The target is a ketosteroid isomerase-like protein from Actinomycetes.

Target sequence: MSIEANKAVVRRWLNRKTRMEVIEPGRYRVVDTPGIPDTDDFETIMKYDEQDNLGQYFEDVTVTVGDLIAEGDKVVVSVTATGTTTAPFRHLTTGVTIPAGKTITRRVVTILTVDDGKVVEERTHEDRLGILEQLGLVPTH

Starting minibinder sequence: PELSPRQRELLVEAAREVVRRQHPELRPLEDQLEARVSDDGLITVTVGGEEIFLYIDPDDEAELERFIARQRARR

Predicted starting complex, target first:
Amino acid sequence: MSIEANKAVVRRWLNRKTRMEVIEPGRYRVVDTPGIPDTDDFETIMKYDEQDNLGQYFEDVTVTVGDLIAEGDKVVVSVTATGTTTAPFRHLTTGVTIPAGKTITRRVVTILTVDDGKVVEERTHEDRLGILEQLGLVPTH
Amino acid sequence: PELSPRQRELLVEAAREVVRRQHPELRPLEDQLEARVSDDGLITVTVGGEEIFLYIDPDDEAELERFIARQRARR
């Protein structure tokens, strides 16, 4: 597939409403993602996806897609997501609890492998230190 | 999908406020800002090569108004 077709697949992957259209159970794995063990177990992956359901635990959610770069079967996307918690929320990759009413900005870079119109591998690097800093849990200068 | 004039106005205003708060470097391009509702119901803002998604029901005008007010309060 072309790099433009691969970018289009990833745009569908980014949107929770269309993500399942580009994922095939049994052909998707999460690897090299700090804070999350490597896994190809679809039930486990769907649990992580639901834990990261921004619409359930946050209000005023905005997601900014920065770079979207494709080469070969790889697509790299940078994402900034901002939202305000509506209840206490346990942040997946750090394990810390974010209090209700807290505005948090999450920054991630994700490397996706696309095969025949489907995402088959995800590698996500989140700025986990930034989360701790926004909660006042790391000394800043 | 077709938008009422009020809905279109609210989408543009919401998009403008997000750009001002999250992308101040794109403020000179505000007049080129486009806001639309994609086929899957997501508000999509395009300006200066950036795509920004707003997770607000475009049919909920009261929530759009509250969203706009909150963005302004946090400037």

Nothing here is measured: all structures and outcomes are computational predictions.

## Trial 1

What happens when the binder takes V18G, E51F and F53Y? It ranks far lower than the starting design, which remains the parent. In that parent, V18 rests against target T62, E51 forms a salt bridge with target R11, and F53 lies on target V63 and V65. The variant has no reliable placement, so lost packing and lost charge are only possible causes.

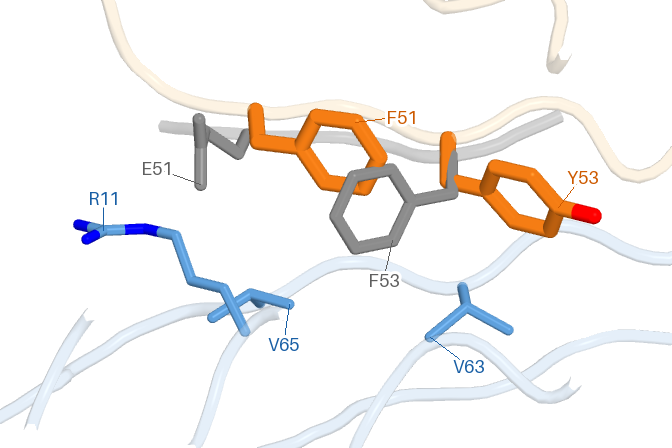
E51F and F53Y overlaid on the parent's pose near target R11, V63 and V65, with old side chains gray, new ones orange and target residues blue. Here and below, any dashes link polar atoms that lie close in one sampled model; only those that persist from model to model count as bonds in the text.

## Trial 2

How do V18Y, E51Q and F53T fare at the same positions? They rank far lower too, with the pose unresolved. Glutamine keeps glutamate's shape but cannot form the salt bridge to target R11, and threonine offers the target's valines less surface than phenylalanine.

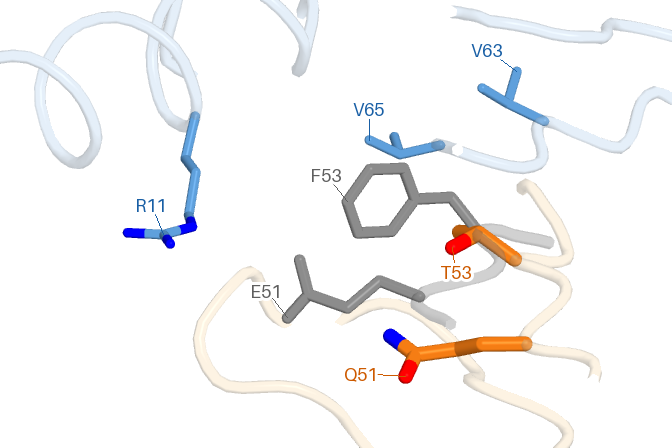
F53T and E51Q beside target R11, V63 and V65.

## Trial 3

What about Q22L, R70H and R74H? The ranking falls far below the parent's, and the placement is uncertain. Leucine cannot make Q22's hydrogen bond to target T62, and short, mostly neutral histidine is probably a poor substitute in R70's salt bridge with target D60. R74 has no consistent contact to lose.

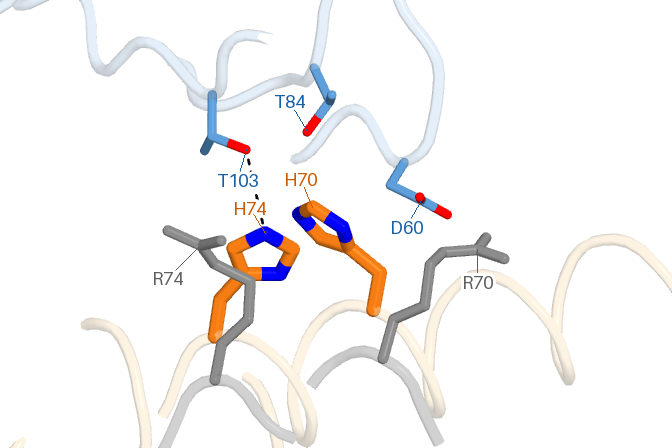
R70H and R74H with target D60, T84 and T103.

## Trial 4

Where do L42S, Y55F and F67K leave the design? It ranks lower, without a dependable pose. The parent's L42 grazes target N15, Y55 covers target V61 and V63, and F67 leans on target D60. Lysine might seem to suit that aspartate, but any benefit is hidden in this combination.

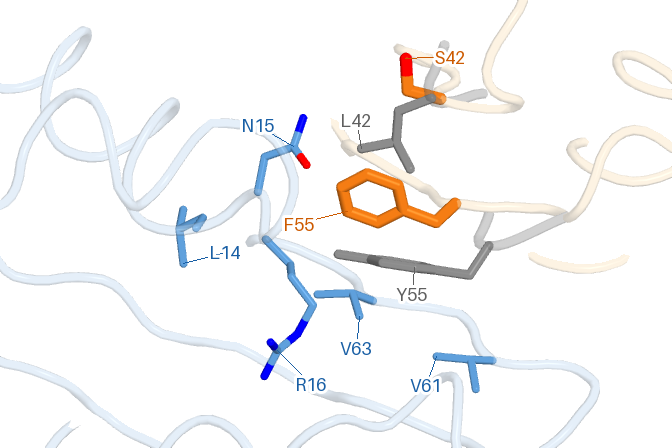
Y55F and L42S overlaid on the parent's pose near target L14, N15, V61 and V63.

## Trial 5

How does the binder respond to H23A, F53W and F67H? This variant ranks far lower and cannot be placed with confidence. Alanine cannot make H23's hydrogen bond to target T64, while tryptophan may be too bulky for F53's place over target V63 and V65.

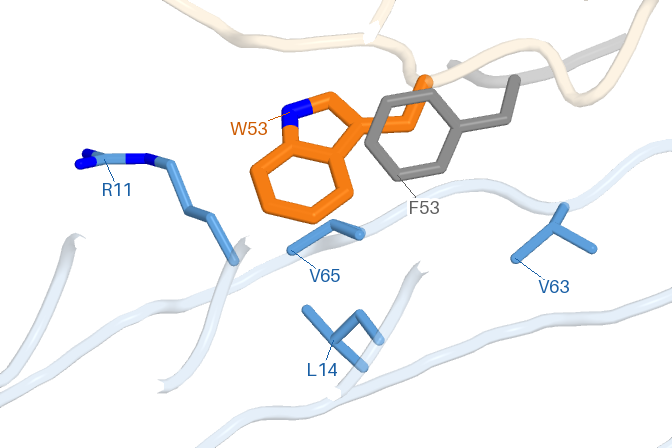
F53W near target R11, L14, V63 and V65.

## Trial 6

What follows from H23T, D40Y and F67H? The design ranks far lower, its position again in doubt. In the parent, H23 hydrogen-bonds to target T64, D40 to target N15 and the K17 backbone, and F67 touches target D60. Any of these changes could be responsible.

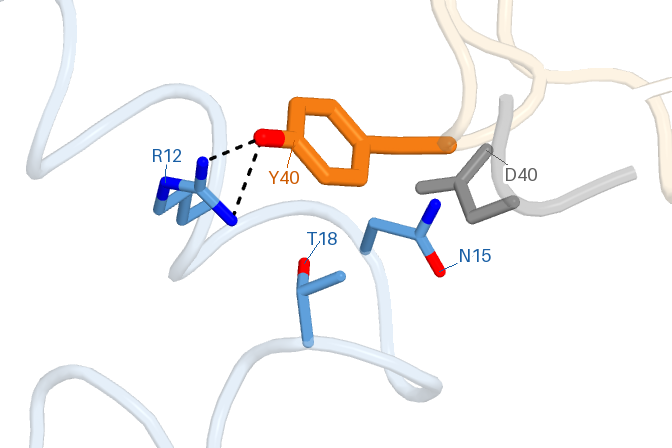
D40Y beside target R12, N15 and T18.

## Trial 7

What do I52F, F67W and R70V bring? They bring a far lower rank and no trustworthy pose. Larger rings replace I52, against target T64, and F67, against target D60. Valine also removes R70's charge, plausibly a cost beside that aspartate.

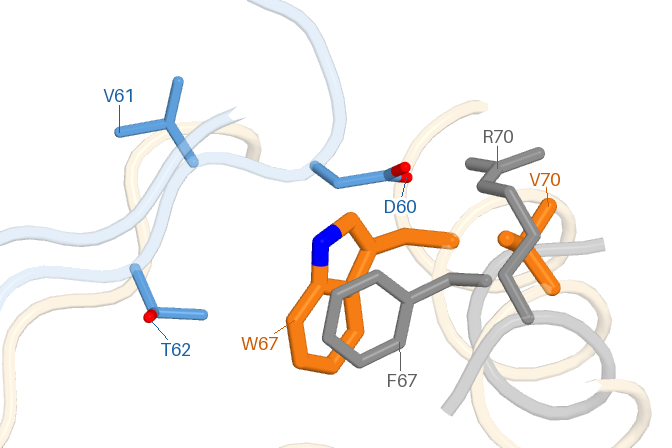
F67W and R70V near target D60, V61 and T62.

## Trial 8

How does Y55N fare alongside R74S? The pair ranks far lower, with no convincing placement. Y55 pairs its backbone with target V61 and covers target V61 and V63, whereas R74 makes no lasting contact. Trading the ring for a small polar amide is therefore the likelier cause.

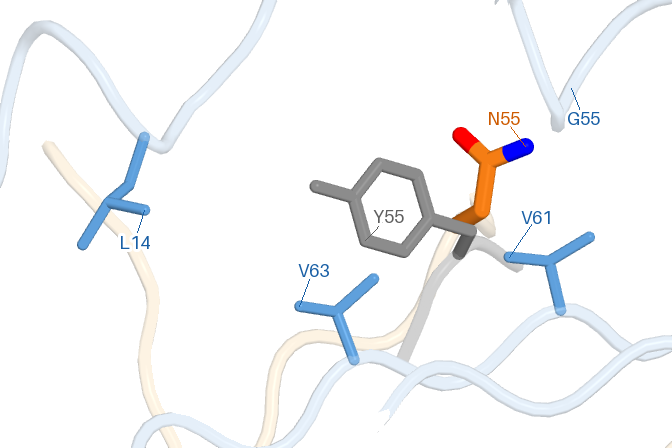
Y55N with target L14, G55, V61 and V63.

## Trial 9

What is the effect of H23F and F53H? The variant ranks higher and becomes the parent. Binder position 23 gives up its hydrogen bond to target T64 and settles against target T62. H53 keeps the backbone bond and packing with target V63 but leaves V65.

Binder R21 gains a salt bridge to target D60, Q22 bonds to that residue's backbone, and D40 adds a backbone bond to target N15. These gains may outweigh losing E51's backbone bond to target V65 and R70's packing against target D60.

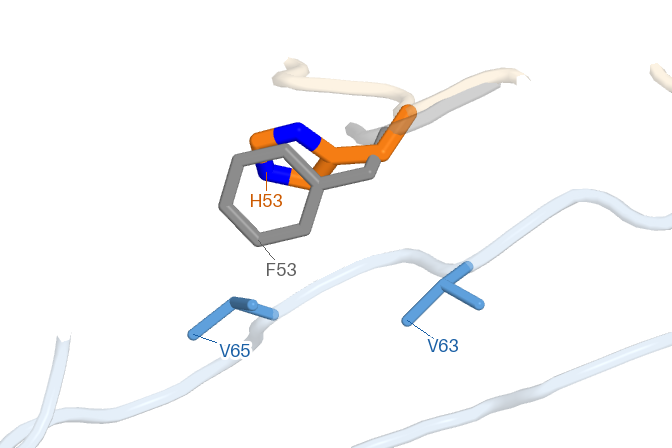
F53H beside target V63 and V65.

## Trial 10

What changes with I52F, L54V and D57I? The design ranks higher, and all three mutations carry forward. The pose shifts: binder H53 now pairs its backbone with target V65, Y55 with V63, and I57 with V61, so the binder's third strand has slid along the target's strand.

Where D57 had no stable contact, I57 also rests on target V61. Isoleucine favors strands and suits a valine neighbor, which may encourage this alignment. Y55 reaches target N15, F52 leaves target T62, and position 54 stays peripheral. The contacts that binder R21, Q22 and F23 gained in trial 9 disappear.

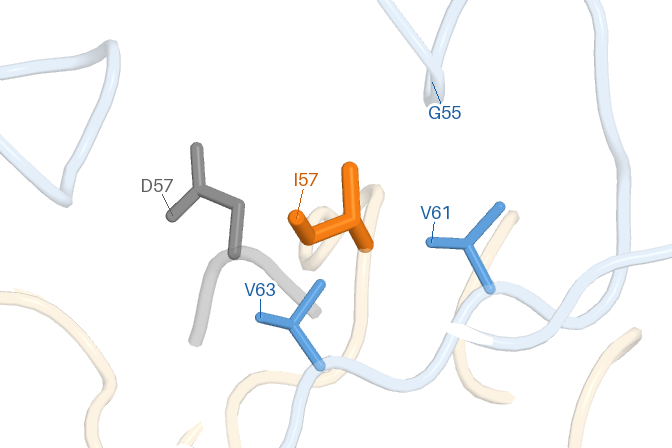
D57I near target G55, V61 and V63, with the old binder overlaid on the new pose.

## Trial 11

Do V12I and T44I make a difference? They do: the variant ranks lower, and the parent stays. Neither position consistently touches the target before or after, so the contacts do not explain the drop.

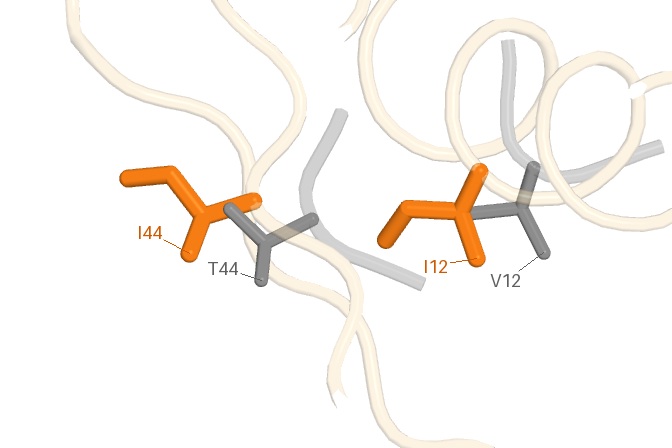
V12I and T44I, with no target residue close enough to be drawn.

## Trial 12

How do L3Y, D40Y and V54I perform? Together they rank higher and form the next parent. L3 only brushed target K17, while Y3 hydrogen-bonds to target N15. Y40 loses D40's side-chain bond to N15 but keeps the backbone bond and spreads over target R11, R12 and T18; aromatic rings often lie well against arginines. I54 remains marginal.

Binder P1 also meets target K17 and T18, and D39 forms a salt bridge with target R12. The broader grip may explain the gain. D40Y ranked far lower in trial 6, but with different companions and an earlier parent.

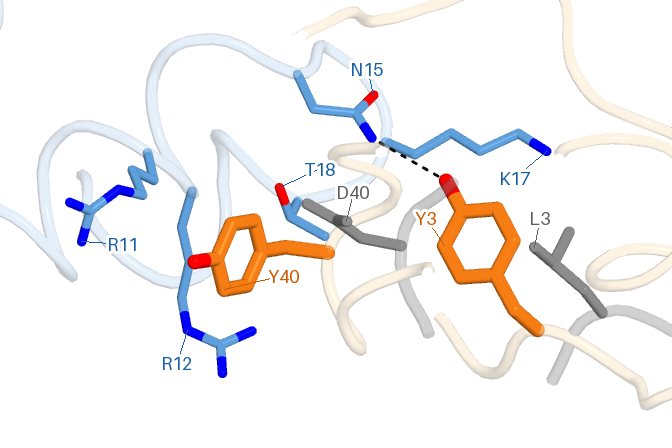
D40Y and L3Y with target R11, R12, N15, K17 and T18.

## Trial 13

What comes of L42I and I56F? The rank is far lower, and the pose becomes unreliable. L42 only skims target R11 and V65, and I56 skims target V61. Such light contacts explain little, though the new shapes might disturb the binder's own strands.

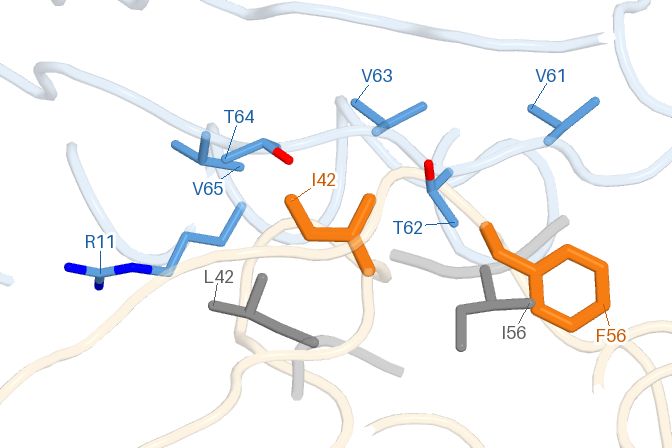
L42I and I56F overlaid on the parent's pose near target R11 and V61 through V65.

## Trial 14

And if I56F comes with I43A and I54V? This also ranks far lower, even though F56 now touches target T62 and binder I57 adds target V63. Position 43 stays off the interface and position 54 at its edge, so the contacts do not account for the fall. I56F, shared with trial 13, is a suspect but is never tested alone.

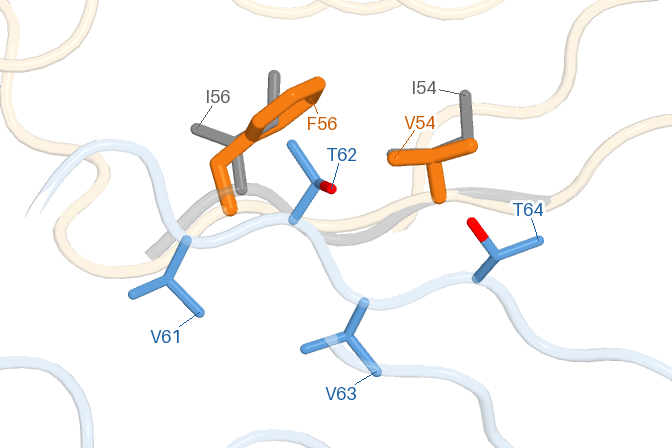
I54V and I56F beside target V61, T62, V63 and T64.

## Trial 15

Where do Y55F, D59S and R70L land? They rank far below the parent. F55 still nestles against target L14, N15 and V65 but lacks the hydroxyl that bonded to the target R11 backbone. S59 reduces a salt bridge with target K17 to a hydrogen bond, and L70 loses the salt bridge to target D60.

Binder R21 regains its bridge to target D60, but I57 loses its backbone bond to target V61 and Y40 leaves target T18. The combined polar losses probably matter.

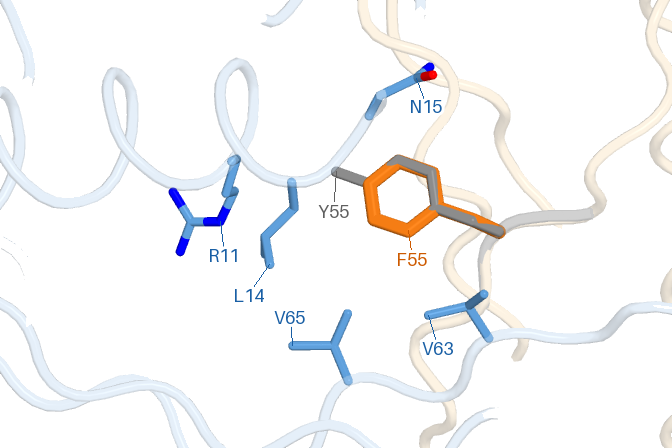
Y55F among target R11, L14, N15, V63 and V65.

## Trial 16

What do D59E, R70K and R74V do? They leave the design ranking far lower. E59 keeps the salt bridge with target K17 and adds a hydrogen bond to target N15. However, the parent's R70 and R74 both form salt bridges with target D60. K70 bridges to target E59 instead, and V74 makes no sustained contact. Leaving D60 without these partners is a plausible cause.

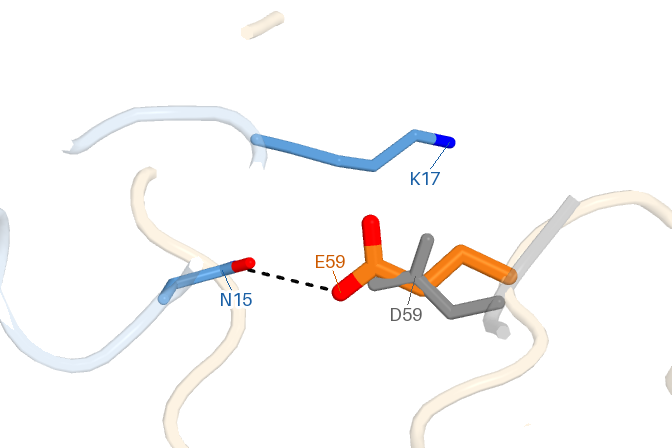
D59E beside target N15 and K17.

## Trial 17

How does D59E fare with I56M and D60H? The variant ranks far lower and has no credible pose. In the parent, I56 grazes target V61, binder D59 forms a salt bridge with target K17, and binder D60 lies at that lysine's fringe. Removing a nearby negative charge may hurt, as may lengthening residue 59.

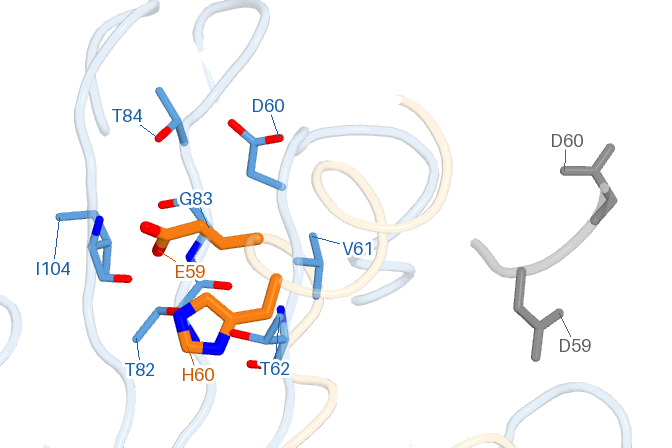
D59E and D60H overlaid on the parent's pose near target D60, V61, T62 and T82.

## What the predictions favor

The best design comes from trial 12. It carries L3Y, H23F, D40Y, I52F, F53H, L54I and D57I, ranks far higher than the start, and has a confidently predicted interface.

Final sequence: PEYSPRQRELLVEAAREVVRRQFPELRPLEDQLEARVSDYGLITVTVGGEEFHIYIIPDDEAELERFIARQRARR

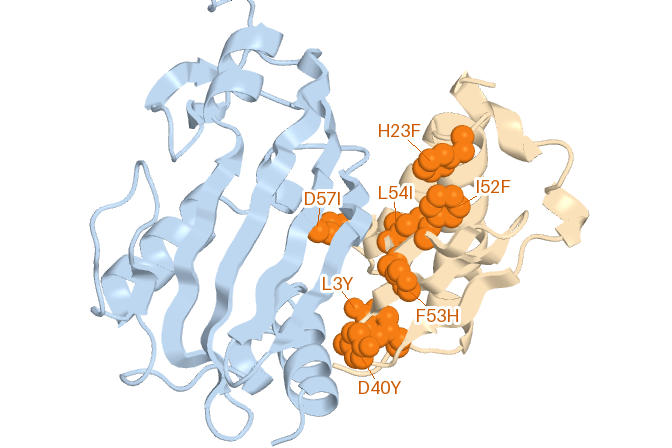
The final complex, with the target pale blue, the binder pale orange and side chains that differ from the start as orange spheres.

The predictions favor a binder strand whose H53, Y55 and I57 pair their backbones with target V65, V63 and V61. Position 57 suits a branched hydrophobic side chain. Position 55 suits tyrosine, whose ring covers target L14, N15 and V65 while its hydroxyl reaches the R11 backbone.

Around that strand, they favor binder Y40 against target R11, R12 and T18, Y3 bonding to target N15, and V18 against target T62. Charges are complementary: binder D39 and D59 face target R12 and K17, while binder R70 and R74, joined by F67 and Q71, surround target D60.

The changes to avoid appear to be replacing Y55, removing the arginines facing target D60, enlarging I56 and altering D59. Since every trial combines mutations, these remain inferences about individual positions.